Fitting a nanobody to RecX

The nanobody covers a mostly helical surface of the regulatory protein RecX from Betaproteobacteria, where positively charged arginines and lysines lie among hydrophobic side chains. All structures and outcomes here are computed predictions, plausible but untested by experiment.

Target sequence: MNNSKPINLYAKALDFLSRRDYSFRELFTKLQKYSEDIEAIKVVLEEMVTKKFLNEERYIENYINAKSQKFGAQRIKYQLMNKVADQELINNIYRQANIDEFATAKSIWLRKFHGKQPETAKEKAQQIRFMVARGFSLDTVLDVIKIAIDDNVD

Starting nanobody: DVQLVESGGGLVQPGGSLRLSCAASGDTSGINLMGWYRQAPGKQRELVATITDFGTKYYADSVKGRFTISRDNAKNTVYLQMNSLRPEDTAVYYCNAYREISEDDTVDYWGQGTLVTVSS

The two are predicted to dock like this:
Amino acid sequence: MNNSKPINLYAKALDFLSRRDYSFRELFTKLQKYSEDIEAIKVVLEEMVTKKFLNEERYIENYINAKSQKFGAQRIKYQLMNKVADQELINNIYRQANIDEFATAKSIWLRKFHGKQPETAKEKAQQIRFMVARGFSLDTVLDVIKIAIDDNVD
Amino acid sequence: DVQLVESGGGLVQPGGSLRLSCAASGDTSGINLMGWYRQAPGKQRELVATITDFGTKYYADSVKGRFTISRDNAKNTVYLQMNSLRPEDTAVYYCNAYREISEDDTVDYWGQGTLVTVSS
């Protein structure tokens, strides 16, 4: 009886998925460490998808929830595109999460800059660089800075 | 340790065009933004344009509509297409790379600069 066949890959895939969610791409890479048989890996992973053990929708939702208080949509989606091939799925699930990007951006801006309005073009550029690196759209960043200026009560 | 190598500077007449490029080498992991600053004689260095690794761009008001920044992530190279050049664009142009070290800690790397002279 030989246990190095598709049954072993099936058991390996279940073991990984019991510990956390994976994308198809991630788990494919994990299983390549145990087999050079690409088609056997595909068959196992397609079974895991069919049985809902591998669920990229749940993977994306959990990723967004874990990152959404620290980063904006552009960075989160970019990072997800490295893990999940279906970009339309990423976009749809992000939309469904209904993240208030302005509120997140303002919270981060207040924490980093302590409500200090930029007084020079250099200071404004510094704040914009920091915020766009976090993945907030330029429009969101400008609105955060503009509204903070309008709401400045000293 | 990151090394930035710039090219494309030179002398050009008003209304002309130049294309700057800057390649990053060394430990380039974690570079979030690349971009261009400039320093004219007697002035402080100012941001011209910047681009994130996911494509968000920002331009100084003085160059909007005339300059275009682009980035090739596979080559860690940033480009600045400068059109409709004016004498006030004369400056040393510096390539910049911006890396997050941690959530609150960042570092900037600078190229040596390339001179752009716009004169009739």

Numbering runs sequentially along each chain, without an antibody scheme. Mutations are always in the binder, and each candidate is compared with the parent, the best design so far.

Problem: Y98 in the binder's CDR3 loop rests against target R129. What does Y98D do?

Solution: The candidate is far inferior by the score and has no reliable predicted pose. An acid near arginine sounds attractive, but a short, charged side chain may fit this spot poorly.

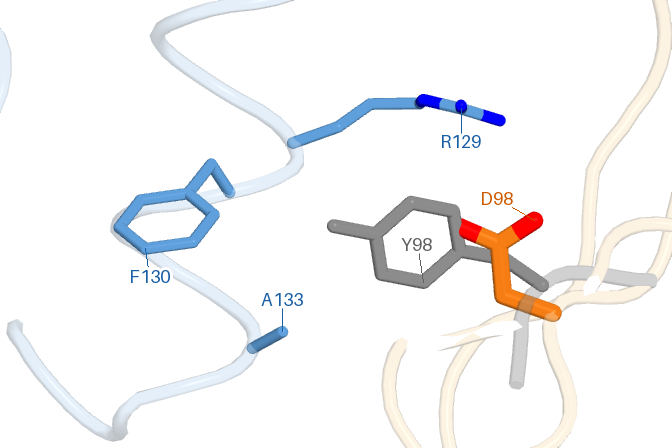
Y98D overlaid on the parent's pose, with the old side chain gray, the new one orange, and target R129, F130 and A133 blue. The close-ups each come from a single predicted structure, whose polar contacts are dashed; the text counts only contacts that most of the models share.

Problem: Y98F keeps the ring that meets target R129 and removes only the hydroxyl. How does it fare?

Solution: By the score, it is far inferior. The model cannot place the binder with confidence. The polar tip may matter, though tyrosine's contacts do not show why.

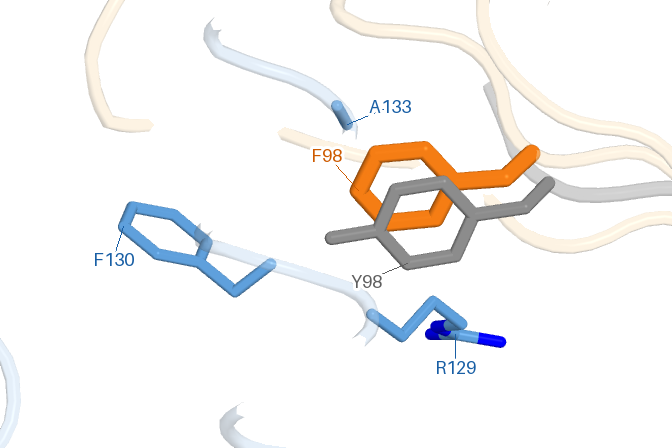
Y98F beside target R129, F130 and A133.

Problem: Binder Y58, in CDR2, lies against target I128 and L138. What follows from Y58W?

Solution: The result is far inferior by the score. Tryptophan touches the same residues, so the contacts leave the drop unexplained.

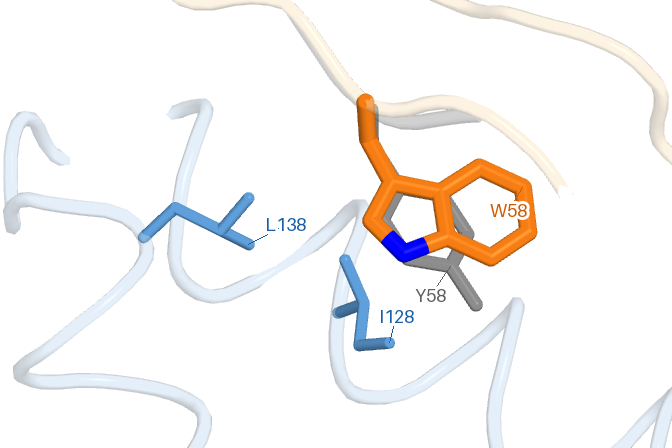
Y58W with target I128 and L138.

Problem: T56 in CDR2 hydrogen-bonds to target Q74 and touches V132, while binder Y98 meets target R129. What if T56L and Y98V come together?

Solution: This pair is far inferior by the score, and no dependable pose emerges. Both mutations remove a hydroxyl, but their effects cannot be separated.

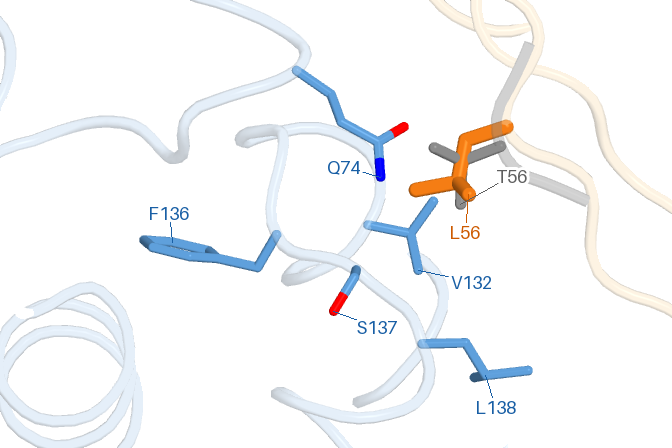
T56L near target Q74, V132 and L138.

Problem: N32 in CDR1 only grazes target R75 and A133. How does N32V compare?

Solution: It is superior by the score and becomes the parent. Valine's contact is just as light, but elsewhere binder Y58 gains target A125, binder Y98 replaces L33 against target A133, and binder D104 forms a salt bridge with target R134. The benefit may be indirect, through how the loops settle.

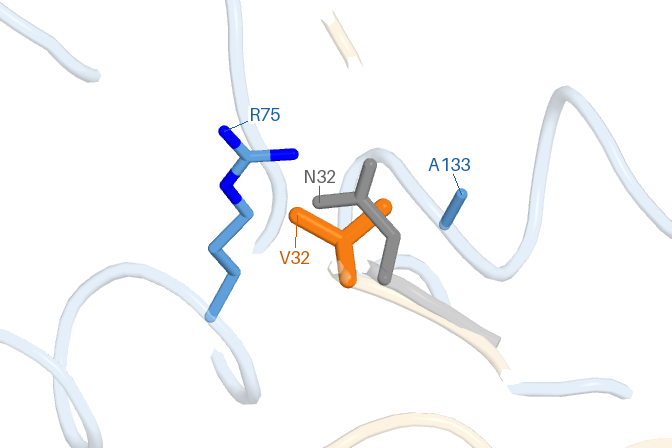
N32V beside target R75 and A133.

Problem: Binder Y58 now covers target A125, I128 and L138. What happens with Y58H?

Solution: Histidine is far inferior by the score, leaving the pose uncertain. Its smaller, more polar ring probably covers this hydrophobic patch less well.

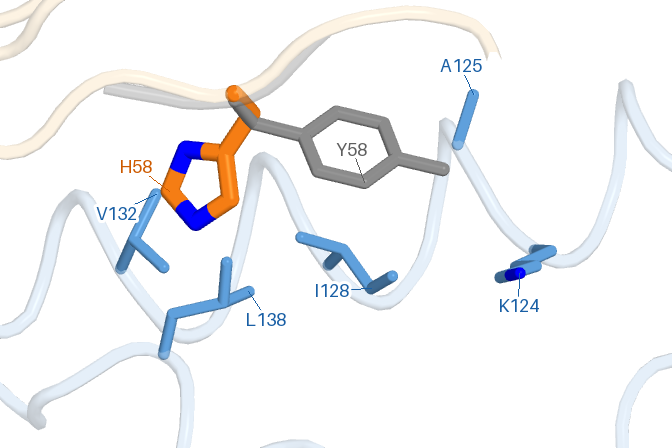
Y58H overlaid on the parent's pose, near target A125, I128 and L138.

Problem: D104 in CDR3 pairs with target R134. What is the effect of removing its charge with D104V?

Solution: The score is about level, and the parent stays. V104 hydrogen-bonds through its backbone to target K112, which may offset the lost salt bridge.

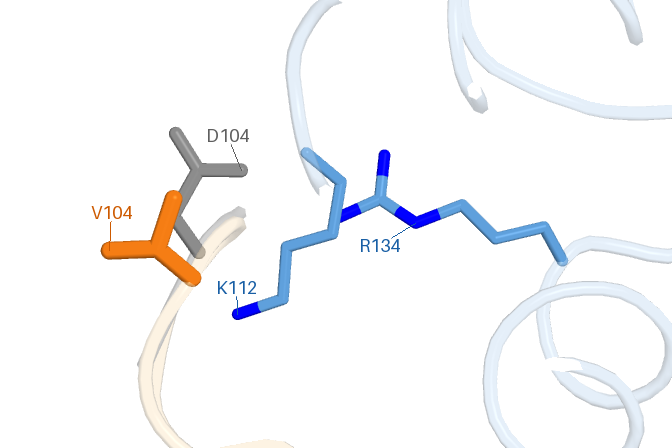
D104V with target K112 and R134.

Problem: L33 in CDR1 leans on target R129. What does L33H bring?

Solution: It is inferior by the score. Histidine keeps that contact and hydrogen-bonds to the arginine's backbone, while binder V32 gains target A133. However, binder E103 loses its packing against target K70, and binder D104 its salt bridge to target R134. Those losses may outweigh the gains.

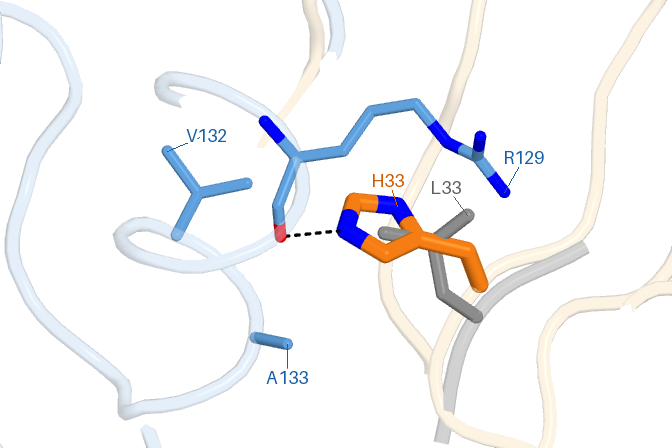
L33H beside target R129, V132 and A133.

Problem: D53 in CDR2 brushes target Y78, and binder Y98 rests on target R129 and A133. How do D53Q and Y98Q perform together?

Solution: The combination is superior by the score, and both mutations carry forward. Q53 settles against target Y78, Q98 only skims target R129, and binder V32 and L33 both pack against target A133. Better packing around these positions may explain the gain, though neither mutation can be credited alone. In this setting, position 98 needs no ring.

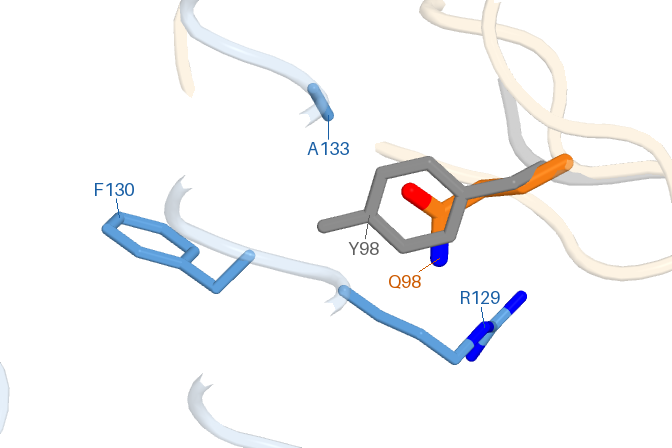
Y98Q with target R129, F130 and A133.

Problem: T50 in CDR2 makes slight contact with target R129. What comes of T50D?

Solution: By the score, the candidate is far inferior. D50 forms a salt bridge with that arginine, but binder framework residue L47 loses target A125. Burying another acid may be costly when the arginine already has a partner in binder D108.

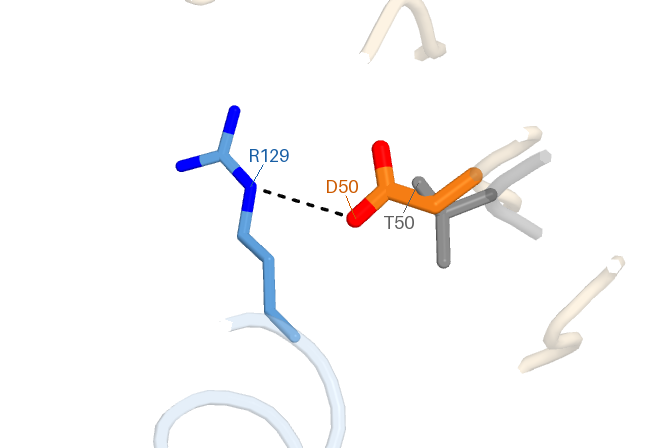
T50D beside target R129.

Problem: Binder L33 sits against target R129 and A133. How does L33R fare?

Solution: Arginine is far inferior by the score and yields no trustworthy pose. Repulsion from target R129 is a likely cause, perhaps along with lost hydrophobic packing.

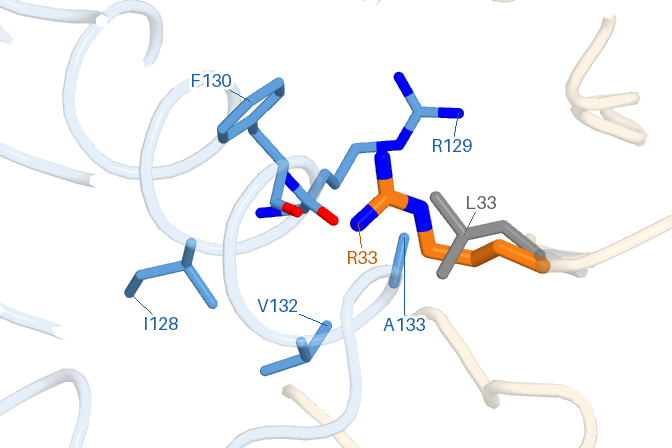
L33R overlaid on the parent's pose, near target R129, V132 and A133.

Problem: Binder D104 still forms its salt bridge with target R134. What does D104T change?

Solution: The score hardly moves, so the parent is kept. Threonine has no lasting target contact, but binder E100 takes up target R134, possibly compensating.

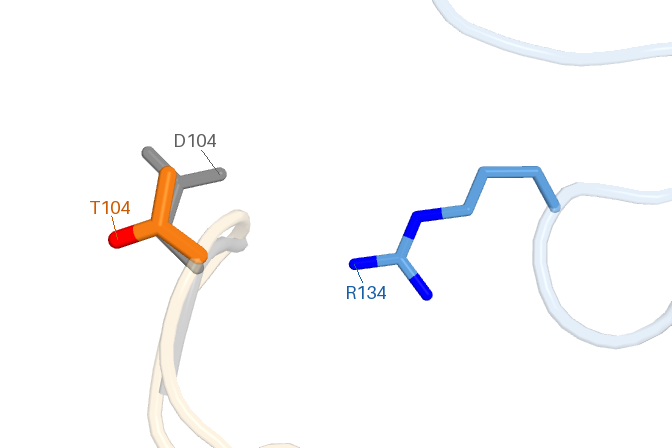
D104T with target R134.

Problem: Binder V32 touches target A133. What happens when V32L lengthens it?

Solution: The two designs are comparable by the score, and valine stays. Leucine only grazes target R75 and A133, so its extra bulk apparently adds nothing useful.

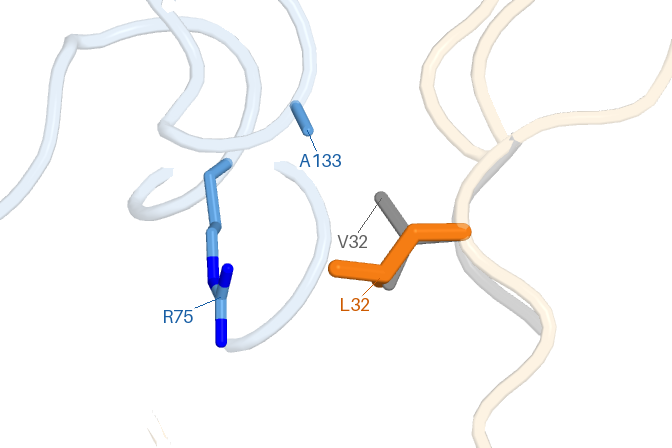
V32L beside target R75 and A133.

Problem: F54 in CDR2 nestles among target Q74, R75, Y78, A133 and G135, while binder Y58 covers target I128 and L138. What results from F54Q with Y58N?

Solution: This candidate is far inferior by the score, with no convincing placement on RecX. Trading both rings for polar amides probably removes important packing, though each mutation's share is unknown.

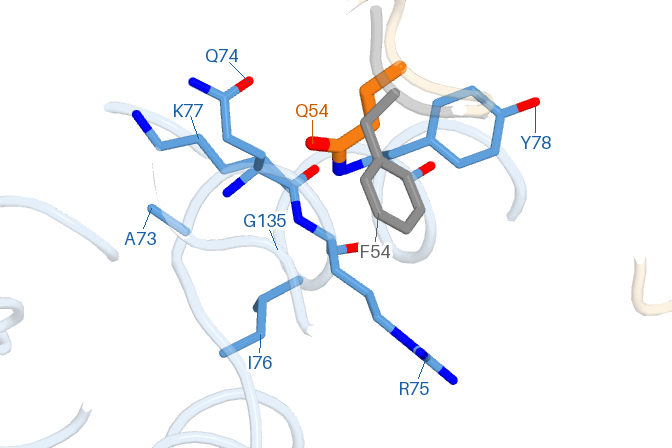
F54Q overlaid on the parent's pose, near target Q74, R75, Y78 and G135.

Problem: Binder T50 lightly touches target R129, and N96 in CDR3 hydrogen-bonds to it. What do T50A and N96V do together?

Solution: They give a design far inferior by the score. Neither new residue holds a steady target contact, and the pose shifts. Binder L33 loses target A133, and binder E103 loses its salt bridge to target K70. The polar groups around the arginine may help position the whole nanobody.

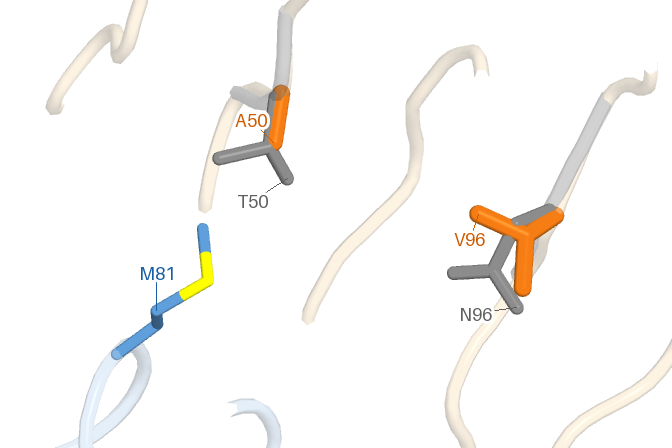
N96V and T50A with target M81, the parent overlaid on the new pose.

Problem: F54I replaces the binder ring lying among target Q74, R75, Y78, A133 and G135 with a branched side chain. How does it compare?

Solution: Isoleucine proves far inferior by the score, and the pose is unresolved. Hydrophobicity alone seems insufficient here, where a broad, flat ring can span the site.

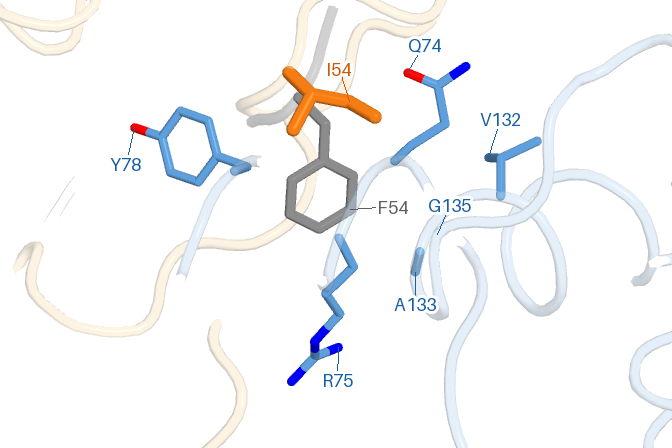
F54I overlaid on the parent's pose, near target Q74, R75, Y78 and G135.

Problem: E103 in CDR3 lies along target K70 and forms a salt bridge with it. What does E103Y do?

Solution: Tyrosine is superior by the score, making this the new parent. It packs against target K70, F71, I108, F130 and R134, hydrogen-bonds to the backbone of K70, and bonds through its own backbone to R134. Binder E100 also pairs with target R134, while binder D104 gains a salt bridge to target R111 and a backbone hydrogen bond to target K112. Filling this partly hydrophobic site probably outweighs the lost charge pair.

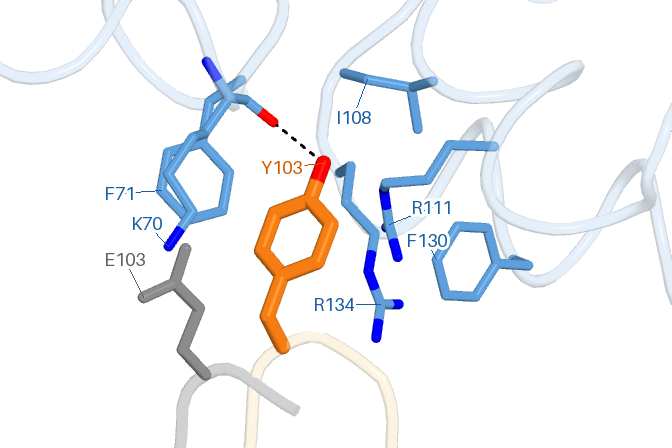
E103Y among target K70, F71, I108, F130 and R134.

Problem: E100 in CDR3 forms salt bridges with target R75 and R134. What follows from E100N?

Solution: The score is essentially unchanged, and the parent remains. Asparagine scarcely reaches either arginine, binder Y103 loses target F130, and binder D104 loses a salt bridge to target K112. The contacts do not explain why this costs so little.

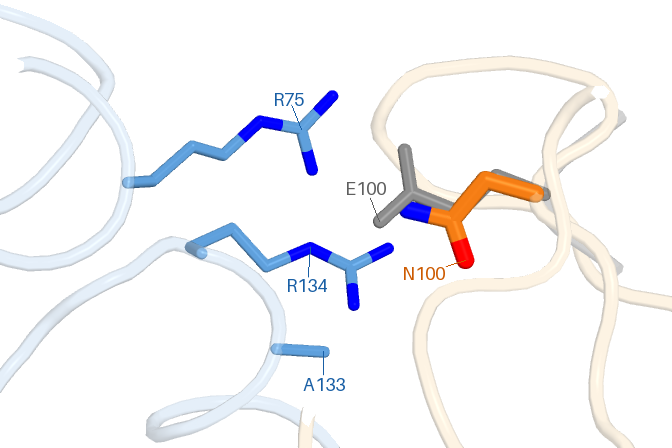
E100N beside target R75, A133 and R134.

The best design carries N32V, D53Q, Y98Q and E103Y. It is far superior to the start by the score, and its interface is predicted with confidence.

Final nanobody: DVQLVESGGGLVQPGGSLRLSCAASGDTSGIVLMGWYRQAPGKQRELVATITQFGTKYYADSVKGRFTISRDNAKNTVYLQMNSLRPEDTAVYYCNAQREISYDDTVDYWGQGTLVTVSS

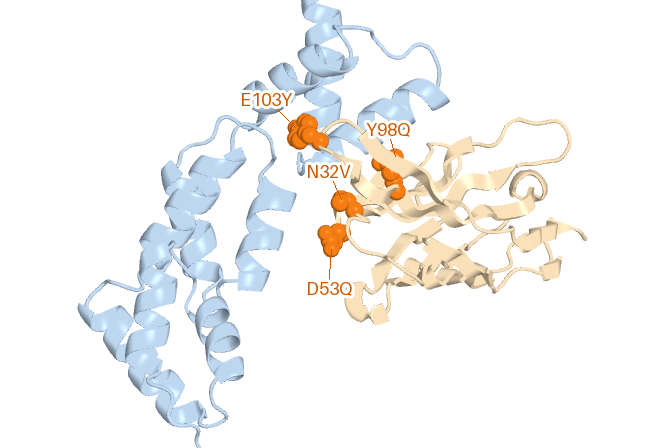
The final complex, with RecX pale blue, the nanobody pale orange and its mutated side chains as orange spheres.

On this surface, the predictions favor well-fitted aromatic side chains: binder F54 beside target R75 and Y78, binder Y58 over target I128 and L138, and binder Y103 against target F71, I108 and F130. They also favor aliphatic residues at binder positions 32 and 33, near target A133, and glutamines at binder positions 53 and 98, tested only as a pair. Target R129 is best left with its existing partners, hydrogen bonds from binder Y37 and N96 and a salt bridge from binder D108.

In the binder, the predictions argue against replacing the rings at 54 and 58, placing histidine or arginine at 33, aspartate at 50 or 98, or phenylalanine at 98. The acid at either 100 or 104 can be exchanged with little effect. Despite this surface's positive charge, close packing appears to count for more than additional salt bridges.